The binder covers a mostly helical face of its target, together with a neighboring loop, where aromatic and aliphatic side chains lie among charged ones. The target is a putative PIN family toxin component of a toxin-antitoxin system from Meiothermus granaticius.

Target sequence: MRAVLDTTVYVAAALTEGVSHRIVKAFIDEGFFTAIVSHDLLAEIRGVLLRPRFGFTQGPVDRYLTAIFFNAELHPDVPDPPSRCKDPDDDYLLALALEANADVVVSENWDLLEVSPLEGRIPVLKAGELLRLLREGGLEG

Starting 67-residue minibinder: MLSEKYWSDEKMEVLVRILKDHLESVLSSPSSSKTREEVISELSEKVRSKFKNDPERAEKIIELLKQ

The predicted pose of the binder on its target:
């Protein structure tokens, strides 16, 4: 399984030991599925995690991003992504999923969830739905 | 993969910053016994693997990590 996880999943995984944390651990520590990333996605995660309200310093954030980067499938950013959802700032992620032939997009963002299935091909799931599928595929815990 | 040409100099600068911060974090850890040269060697091997279709870009990143 090859998945595009949006920024909200990676940010939630850094903040709490919940569903998103279990998903990110499953690919980083266990190699249970392939996460697809691009530079623009890594930059967005970094920008969000470094907002003052979260209290992270750069060192821990960049250790996390390095773990993501080296354990993920890296794909170039798609130039001039077409409009496919209500928030133009998310069009790049949908273009990434299509160009990389992802099996799934994972998001808690309604603007992304409502376009499911993306181009009639790629389901957009909540994190809990992905975790359920991974457990059906043999993921323990 | 389509083309590594989408990796502009500006995007490469952000990636190098991420990797430099990681390097310094590992070296500052009291539980780490690795030298700077050992950590750079490990990162360089991983960078070359990630950019095996664009080795000039890989070597540019590695050169910047050493600065």
């Amino acid at each position: 399984m090859r998945a595009v996880l949006d920024t909200t999943v990676y940010v939630a995984a850094a903040l709490t030991e919940g569903v998103s944390h279990r998903i990110v651990k499953a690919f980083i520590d266990e190699g249970f599925f392939t996460a697809i990333v691009s530079h623009d996605l890594l930059a967005e995660i970094r920008g969000v995690l470094l907002r003052p309200r979260f209290g992270f310093t750069q060192g821990p954030v960049d250790r996390y991003l390095t773990a993501i980067f080296f354990n993920a499938e890296l794909h170039p950013d798609v130039p001039d992504p077409p409009s496919r959802c209500k928030d133009p700032d998310d069009d790049y992620l949908l273009a990434l999923a299509l160009e990389a032939n992802a099996d799934v997009v994972v998001s808690e963002n309604w603007d992304l969830l409502e376009v499911s299935p993306l181009e009639g091909r790629i389901p957009v799931l909540k994190a809990g739905e992905l975790l359920r599928l991974l457990r059906e595929g043999g993921l323990e815990g | 993969m389509l083309s590594e040409k989408y990796w502009s100099d500006e995007k490469m600068e952000v990636l190098v910053r991420i990797l430099k911060d990681h390097l310094e974090s590992v070296l500052s850890s009291p539980s780490s016994s690795k030298t700077r040269e050992e950590v750079i060697s490990e990162l360089s091997e991983k960078v070359r693997s990630k950019f095996k279709n664009d080795p000039e870009r890989a070597e540019k990143i590695i050169e910047l990590l050493k600065q």

All structures and binding effects here are computed, not measured. Every change is made to the binder, and each trial is compared with the reference, the best design so far.

## Trial 1

Changing Val14 to Phe and His22 to Ala, both in helix 1, is predicted to boost binding greatly. Val14 has no steady contact, whereas Phe14 lies against target His39, Leu42, Ala43 and Arg46. Ala22 keeps the histidine's contact with target Thr66 and adds Arg63. The ring plausibly fills an unused patch, though either change could contribute. This design becomes the reference.

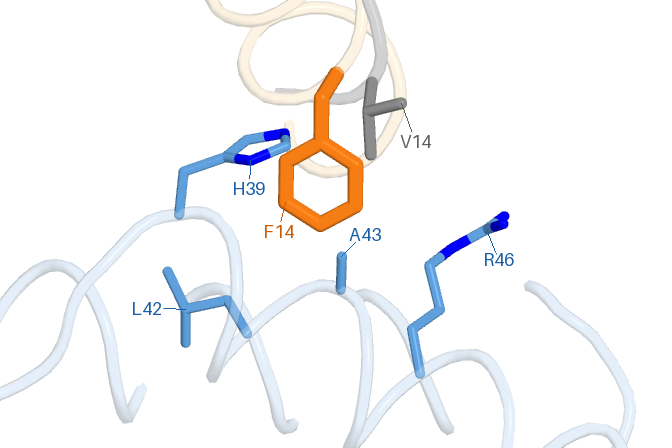
Val14 to Phe beside target His39, Leu42, Ala43 and Arg46, with the old side chain gray, the new one orange and target residues blue. Only one of the repeated predictions is pictured each time, with dashes for its possible hydrogen bonds; a bond that most other predictions lack is treated as absent in the text.

## Trial 2

With Met1 to Asn, Asp21 to Asn and Ser25 to Tyr, the design comes out ahead in the prediction. In helix 1, Asp21 pairs with target Arg46 but sits near the like-charged Asp62. Neutral Asn21 gives up the salt bridge and hydrogen bonds to Asp62, probably relieving repulsion. Tyr25 extends the serine's coverage of target Gly59 and Arg63 to Pro60. Neither residue at position 1 makes steady contact. All three changes carry forward.

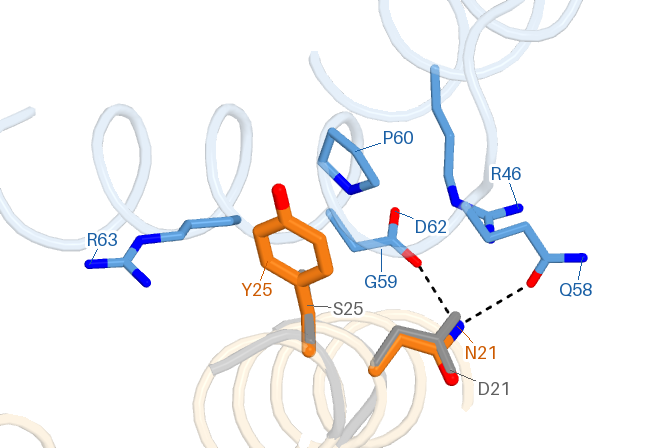
Asp21 to Asn and Ser25 to Tyr, with target Arg46, Gly59, Pro60, Asp62 and Arg63.

## Trial 3

Lys11 to Gln, Lys50 to Met and Phe51 to Trp together rank lower. Gln11 replaces a salt bridge to target Asp77 with a hydrogen bond. In helix 2, Met50 still touches target Phe69 and Phe70 but cannot make lysine's hydrogen bonds to the backbone of Phe69 and Ala72. Trp51 meets target Leu74 instead of Phe69. Any of these losses could matter, and the reference stands.

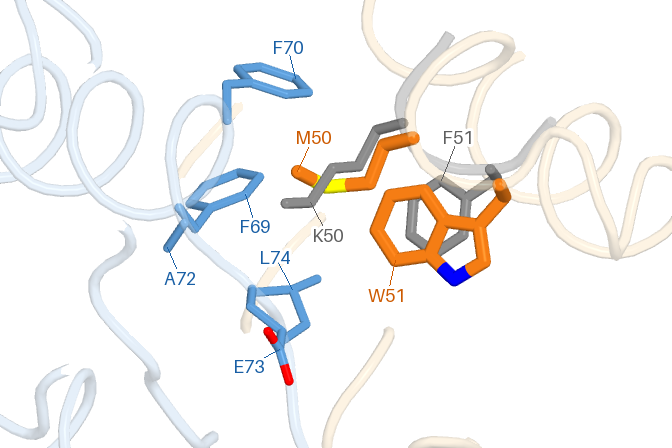
Lys50 to Met and Phe51 to Trp, with target Phe69, Phe70, Ala72 and Leu74.

## Trial 4

Leu2 to Pro, Ala22 to Gly and Lys50 to Glu leave the prediction about level. Position 2 still only grazes target Pro76, and Gly22 only brushes Arg63 and its neighbors. Glu50 trades lysine's contacts for packing and a backbone hydrogen bond at target Leu74. Several binder residues leave target Phe70, while Lys11 gains a salt bridge to target Asp40. Gains may offset losses; nothing is kept.

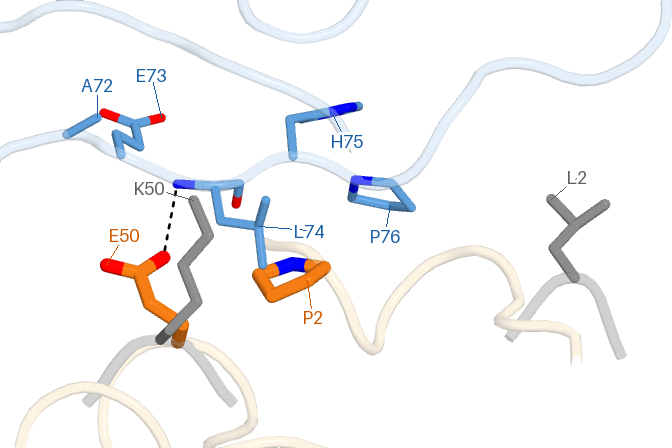
Lys50 to Glu and Leu2 to Pro, with target Ala72 through Pro76 and the old binder laid onto the new pose.

## Trial 5

The rank hardly moves with Arg17 to His and Ile18 to Val, both in helix 1. His17 removes a positive charge near target Arg46 but makes only glancing contact. Val18, like isoleucine, rests on target Asp62 and Leu65. Easing the apparent repulsion brings no net gain in this pairing, and the reference is unchanged.

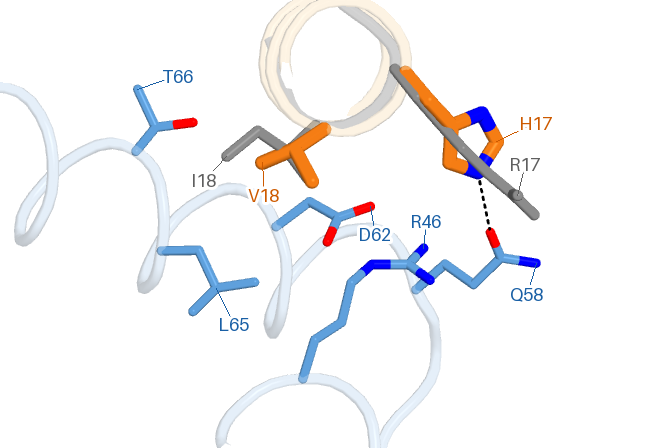
Ile18 to Val and Arg17 to His, with target Arg46, Gln58, Asp62 and Leu65.

## Trial 6

Phe14 to Met with Ile18 to Leu is predicted to diminish binding sharply. Met14 retains target His39, Leu42 and Ala43 but loses Arg46, while Leu18 keeps the isoleucine's partners. Suspicion falls on position 14, where a flexible chain replaces a flat ring suited to lying against arginine. Both changes are dropped.

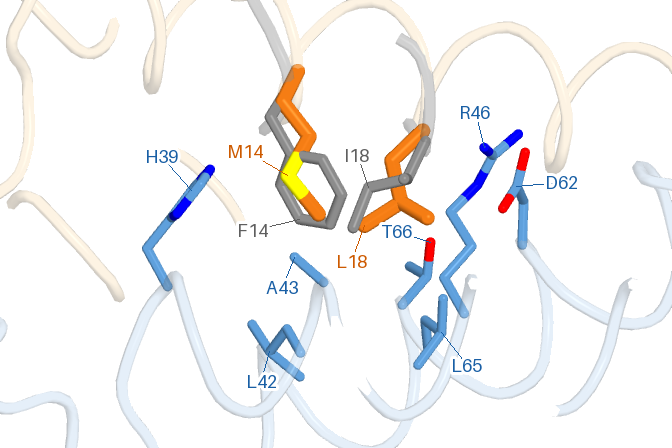
Phe14 to Met and Ile18 to Leu, with target His39, Leu42, Ala43, Arg46, Asp62 and Leu65.

## Trial 7

Ile18 to Leu, Ser28 to Lys, Lys34 to Gln and Glu56 to Ala come out roughly even with the reference, which stays. The last three positions have no steady target contact before or after, and Leu18 again meets target Asp62 and Leu65. Leucine thus appears tolerated, which points to Met14 as the cost in trial 6.

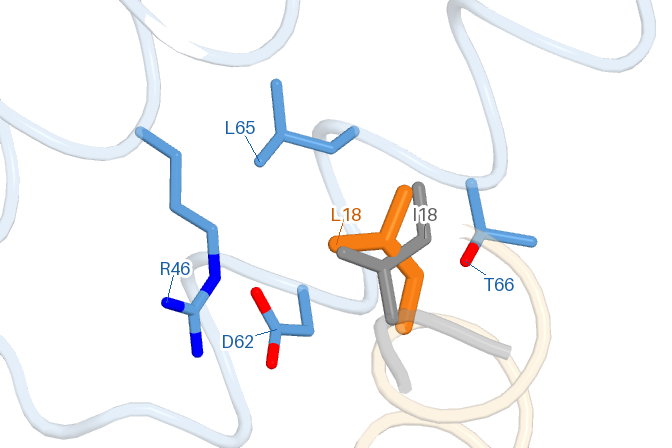
Ile18 to Leu, with target Arg46, Asp62, Leu65 and Thr66.

## Trial 8

A design carrying Tyr6 to Glu, Leu15 to Gln and Leu43 to Val comes out behind in the prediction. In the binder's opening loop, Tyr6 lies against target His75 and Pro76; Glu6 holds neither. Gln15 stays on target Phe69 and adds a hydrogen bond to His39, while the shorter Val43 scarcely reaches target Phe70. Lost nonpolar packing may outweigh the new bond. None is retained.

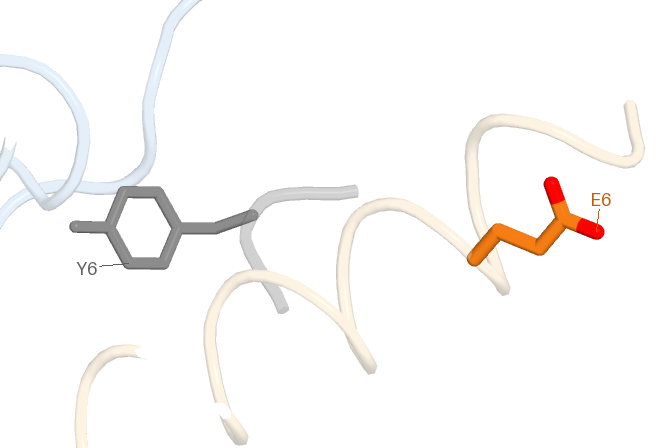
Tyr6 to Glu, with the old binder laid onto the new pose and no target residue near enough to draw.

## Trial 9

Tyr6 to Gln, Ile18 to Glu and Ala22 to Ser rank far lower and are discarded. The binder cannot be placed reliably, so its new contacts are unknown. In the reference pose, Glu18 would bring a negative charge beside target Asp62 and Leu65, and Gln6 would remove the ring from Pro76. Both are possible explanations.

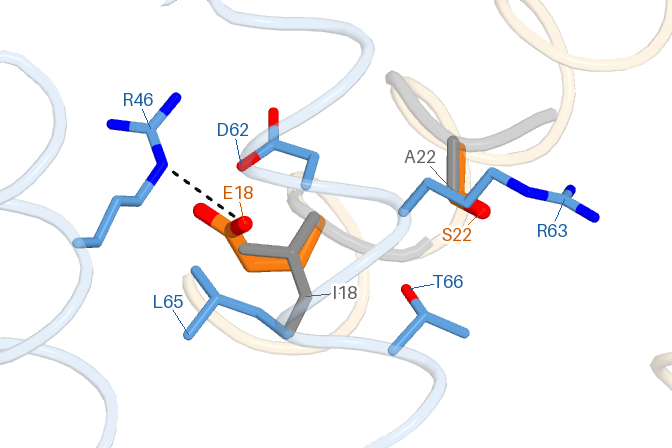
Ile18 to Glu and Ala22 to Ser, with target Asp62, Arg63, Leu65 and Thr66.

## Trial 10

Ile18 to Leu and Ser29 to Glu have little effect on predicted binding. Leu18 preserves the usual contacts, and Glu29 forms a salt bridge to target Arg63 from a loop position that had no steady partner. Such a pair may be worth little if it remains exposed to water. The reference holds.

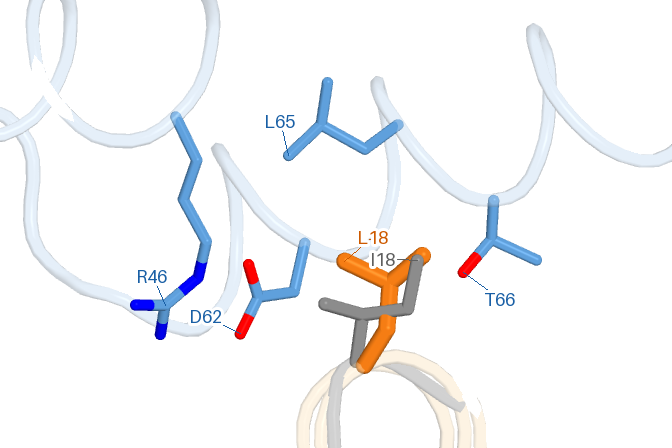
Ile18 to Leu, with target Arg46, Asp62, Leu65 and Thr66.

## Trial 11

Tyr6 to Leu, Leu15 to Met and Lys46 to Glu are together predicted to diminish binding. Leu6 keeps target Pro76 but loses His75. Met15 adds target Leu42 to its Phe69 contact, and binder residue 46 stays on target Phe70 with its charge reversed. The missing ring or an acid beside an aromatic face could be responsible. The set is rejected.

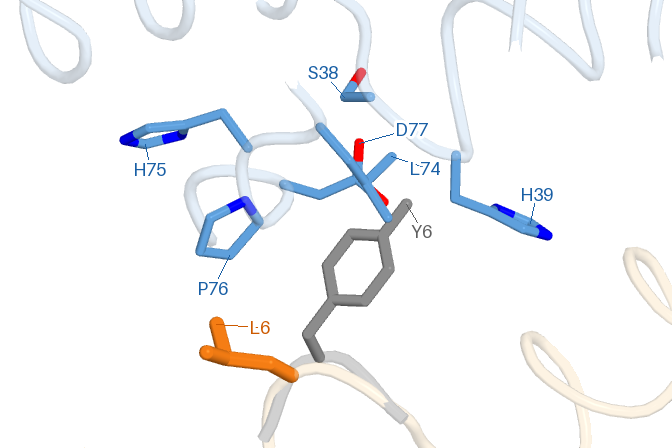
Tyr6 to Leu, with target His39, Leu74, His75 and Pro76.

## Trial 12

Ser3 to Pro, Ile18 to Leu, Val26 to Ile and Lys46 to Met rank higher. Pro3 reaches target Pro76, where serine had no steady contact, and binder Leu2 settles against target His75 and Pro76. Leu18 and Ile26 keep their predecessors' partners, the latter being target Arg63. Met46 offers target Phe70 an uncharged, nonpolar chain. Since Leu18 has looked neutral, the gain probably lies among the other three. All four enter the reference.

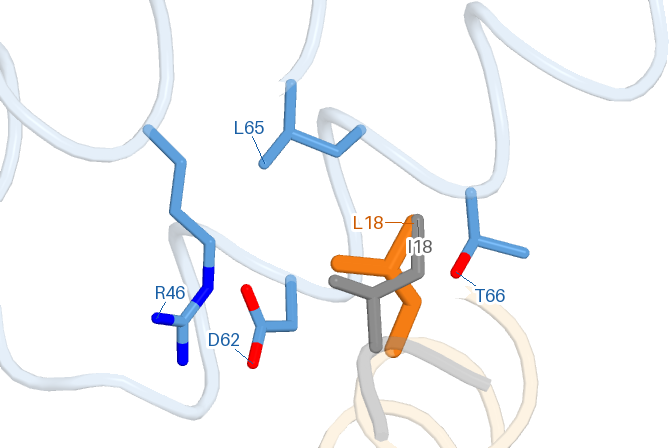
Ile18 to Leu, with target Arg46, Asp62, Leu65 and Thr66.

## Trial 13

The combination of Leu2 to Phe, Lys11 to Ile, Phe14 to Arg and Asn21 to His falls far behind in the prediction. No dependable binding pose emerges. Arg14 would put a positive charge where the ring meets target Arg46, and His21 might disturb the hydrogen bond to target Asp62, but no single cause can be separated. The reference remains.

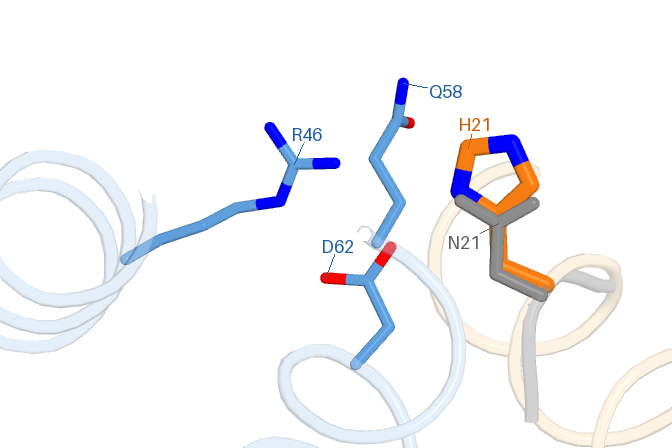
Asn21 to His, with target Arg46, Gln58 and Asp62.

## Trial 14

Predicted binding is greatly diminished by Phe14 to Leu with Ala22 to Glu. Like methionine earlier, Leu14 keeps target His39, Leu42 and Ala43 but misses Arg46. Glu22 meets target Thr66 and Phe70 instead of Arg63. The binder shifts, and its Leu2 leaves target Leu74 and His75. This fits a preference for the ring at 14, although the larger, charged residue at 22 may also hurt. Neither change is kept.

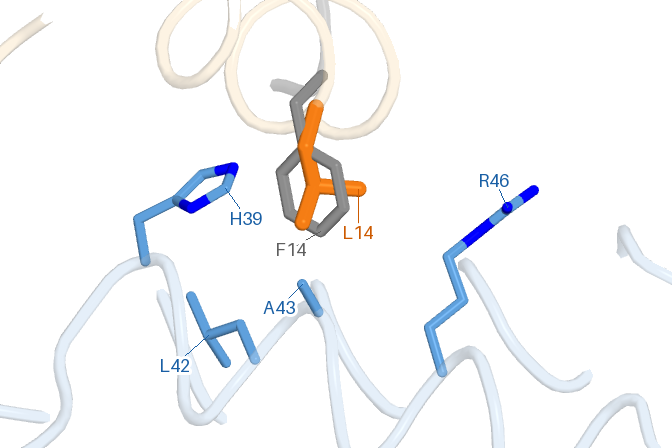
Phe14 to Leu, with target His39, Leu42, Ala43 and Arg46.

## Trial 15

With Leu15 to Ala, Leu18 to Val and Lys50 to Gln, the design ranks much lower and is set aside. Ala15 is too short to keep contact with target Phe69. Gln50 preserves both backbone hydrogen bonds but moves its packing from target Phe69 to Leu74. Val18 keeps its partners and was tolerated in trial 5, so reduced coverage of Phe69 is the likelier cause.

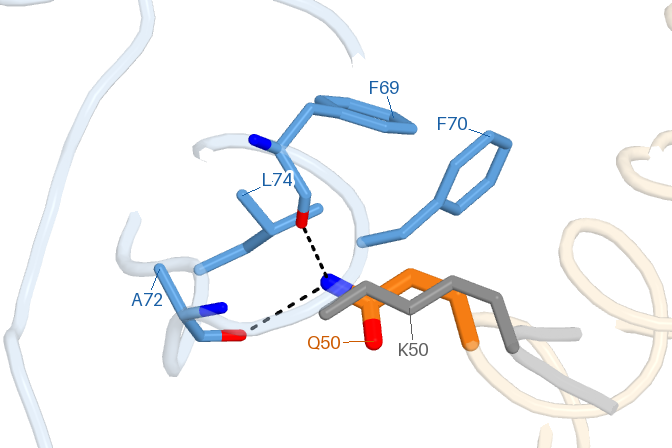
Lys50 to Gln, with target Phe69, Phe70, Ala72 and Leu74.

## Trial 16

Leu18 to Lys, Tyr25 to Trp, Met46 to Gln and Phe51 to Tyr come out far behind in the prediction. The placement is too uncertain to assign contacts. The changes add charge or polarity where the reference touches target Leu65, Phe70 and Phe69, and enlarge the ring beside target Pro60. Any could interfere, and none carries forward.

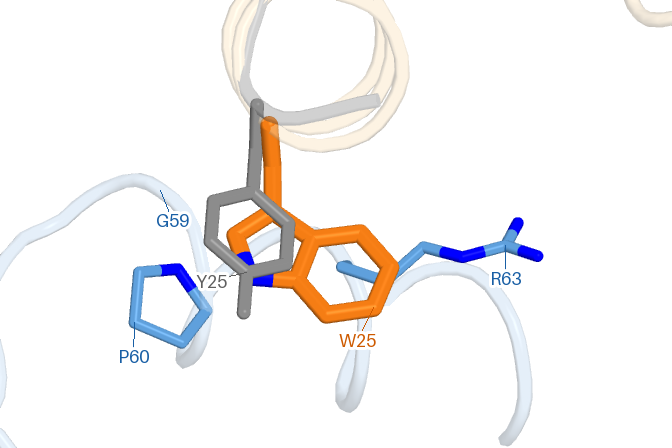
Tyr25 to Trp, with target Gly59, Pro60 and Arg63, and the variant laid onto the earlier design's pose.

## Trial 17

Leu2 to Tyr, Leu15 to Lys and Arg17 to Lys are predicted to diminish binding severely. Tyr2 loses the leucine's hold on target Leu74, His75 and Pro76, and binder Trp7 leaves target Phe69 and Leu74. Lys15 still touches target Phe69 but brings charge to a nonpolar contact, while Lys17 sits near the like-charged target Arg46. Loosened loop packing and poorly placed charges may both count. The reference stays.

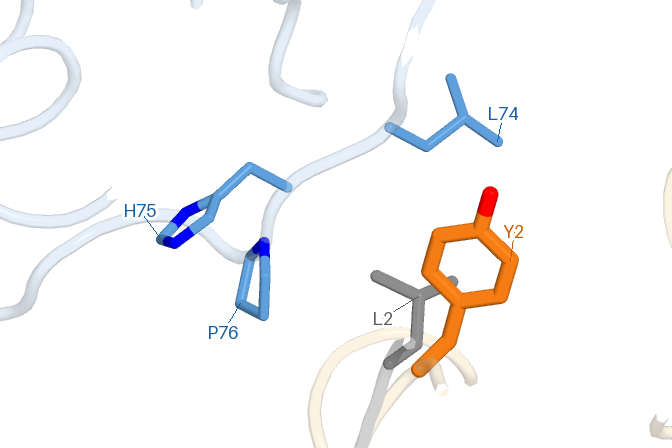
Leu2 to Tyr, with target Leu74, His75 and Pro76.

## Trial 18

Tyr6 to Gln with Lys50 to Tyr ranks far below the reference and is not kept. The complex has no trustworthy pose to inspect. Gln6 removes a ring from target Leu74 and Pro76, while bulky Tyr50 may fit poorly where lysine reaches the backbone of target Phe69 and Ala72. Their effects cannot be separated.

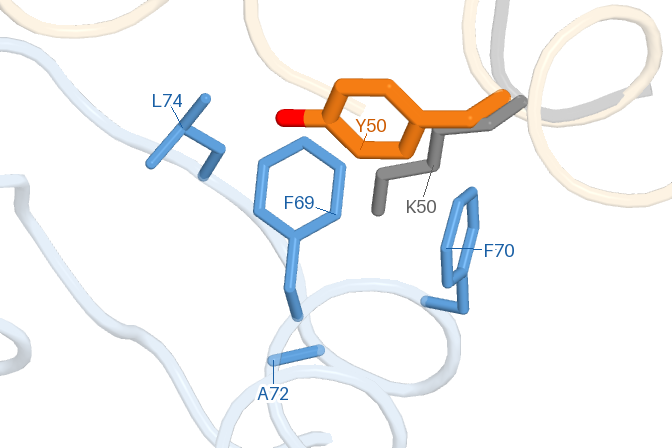
Lys50 to Tyr, with target Phe69, Phe70, Ala72 and Leu74, and the variant laid onto the earlier design's pose.

## What the target favors

The best design comes from trial 12 and includes the changes from trials 1 and 2. It ranks far above the start, and its interface is predicted with confidence.

Final sequence: NLPEKYWSDEKMEFLVRLLKNALEYILSSPSSSKTREEVISELSEMVRSKFKNDPERAEKIIELLKQ

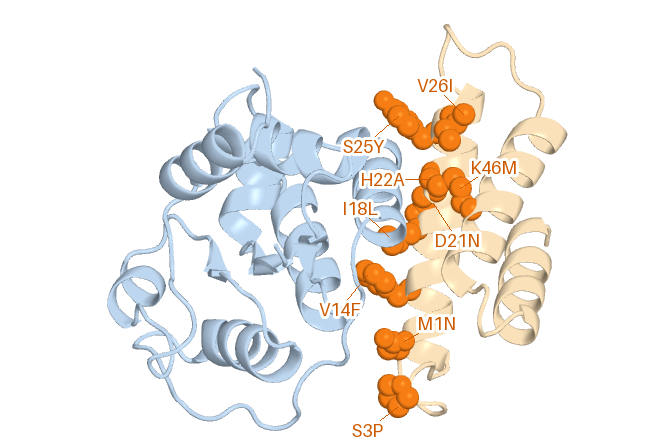
The final complex, with the target pale blue, the binder pale orange and side chains that differ from the start as orange spheres.

The predictions most clearly favor an aromatic ring at binder position 14, spanning target His39, Leu42, Ala43 and Arg46. Further along helix 1, they favor an aliphatic residue at 18 against target Asp62 and Leu65, neutral Asn21 bonding to Asp62, a small residue at 22, and Tyr25 and Ile26 by target Arg63.

Target Phe69 and Phe70 appear to want nonpolar cover, supplied by binder Leu15, Leu19, Met46, Val47 and Phe51. Lys50 adds backbone hydrogen bonds there, though a design with glutamate holds level. Binder Leu2, Pro3, Tyr6 and Trp7 cover the target loop from Leu74 to Pro76.

The predictions argue against replacing Phe14 or Tyr6, shortening Leu15, or putting charge at 15 or 18, and they show little reward for a salt bridge from position 29. Because the changes come in groups, these preferences for single positions remain inferences.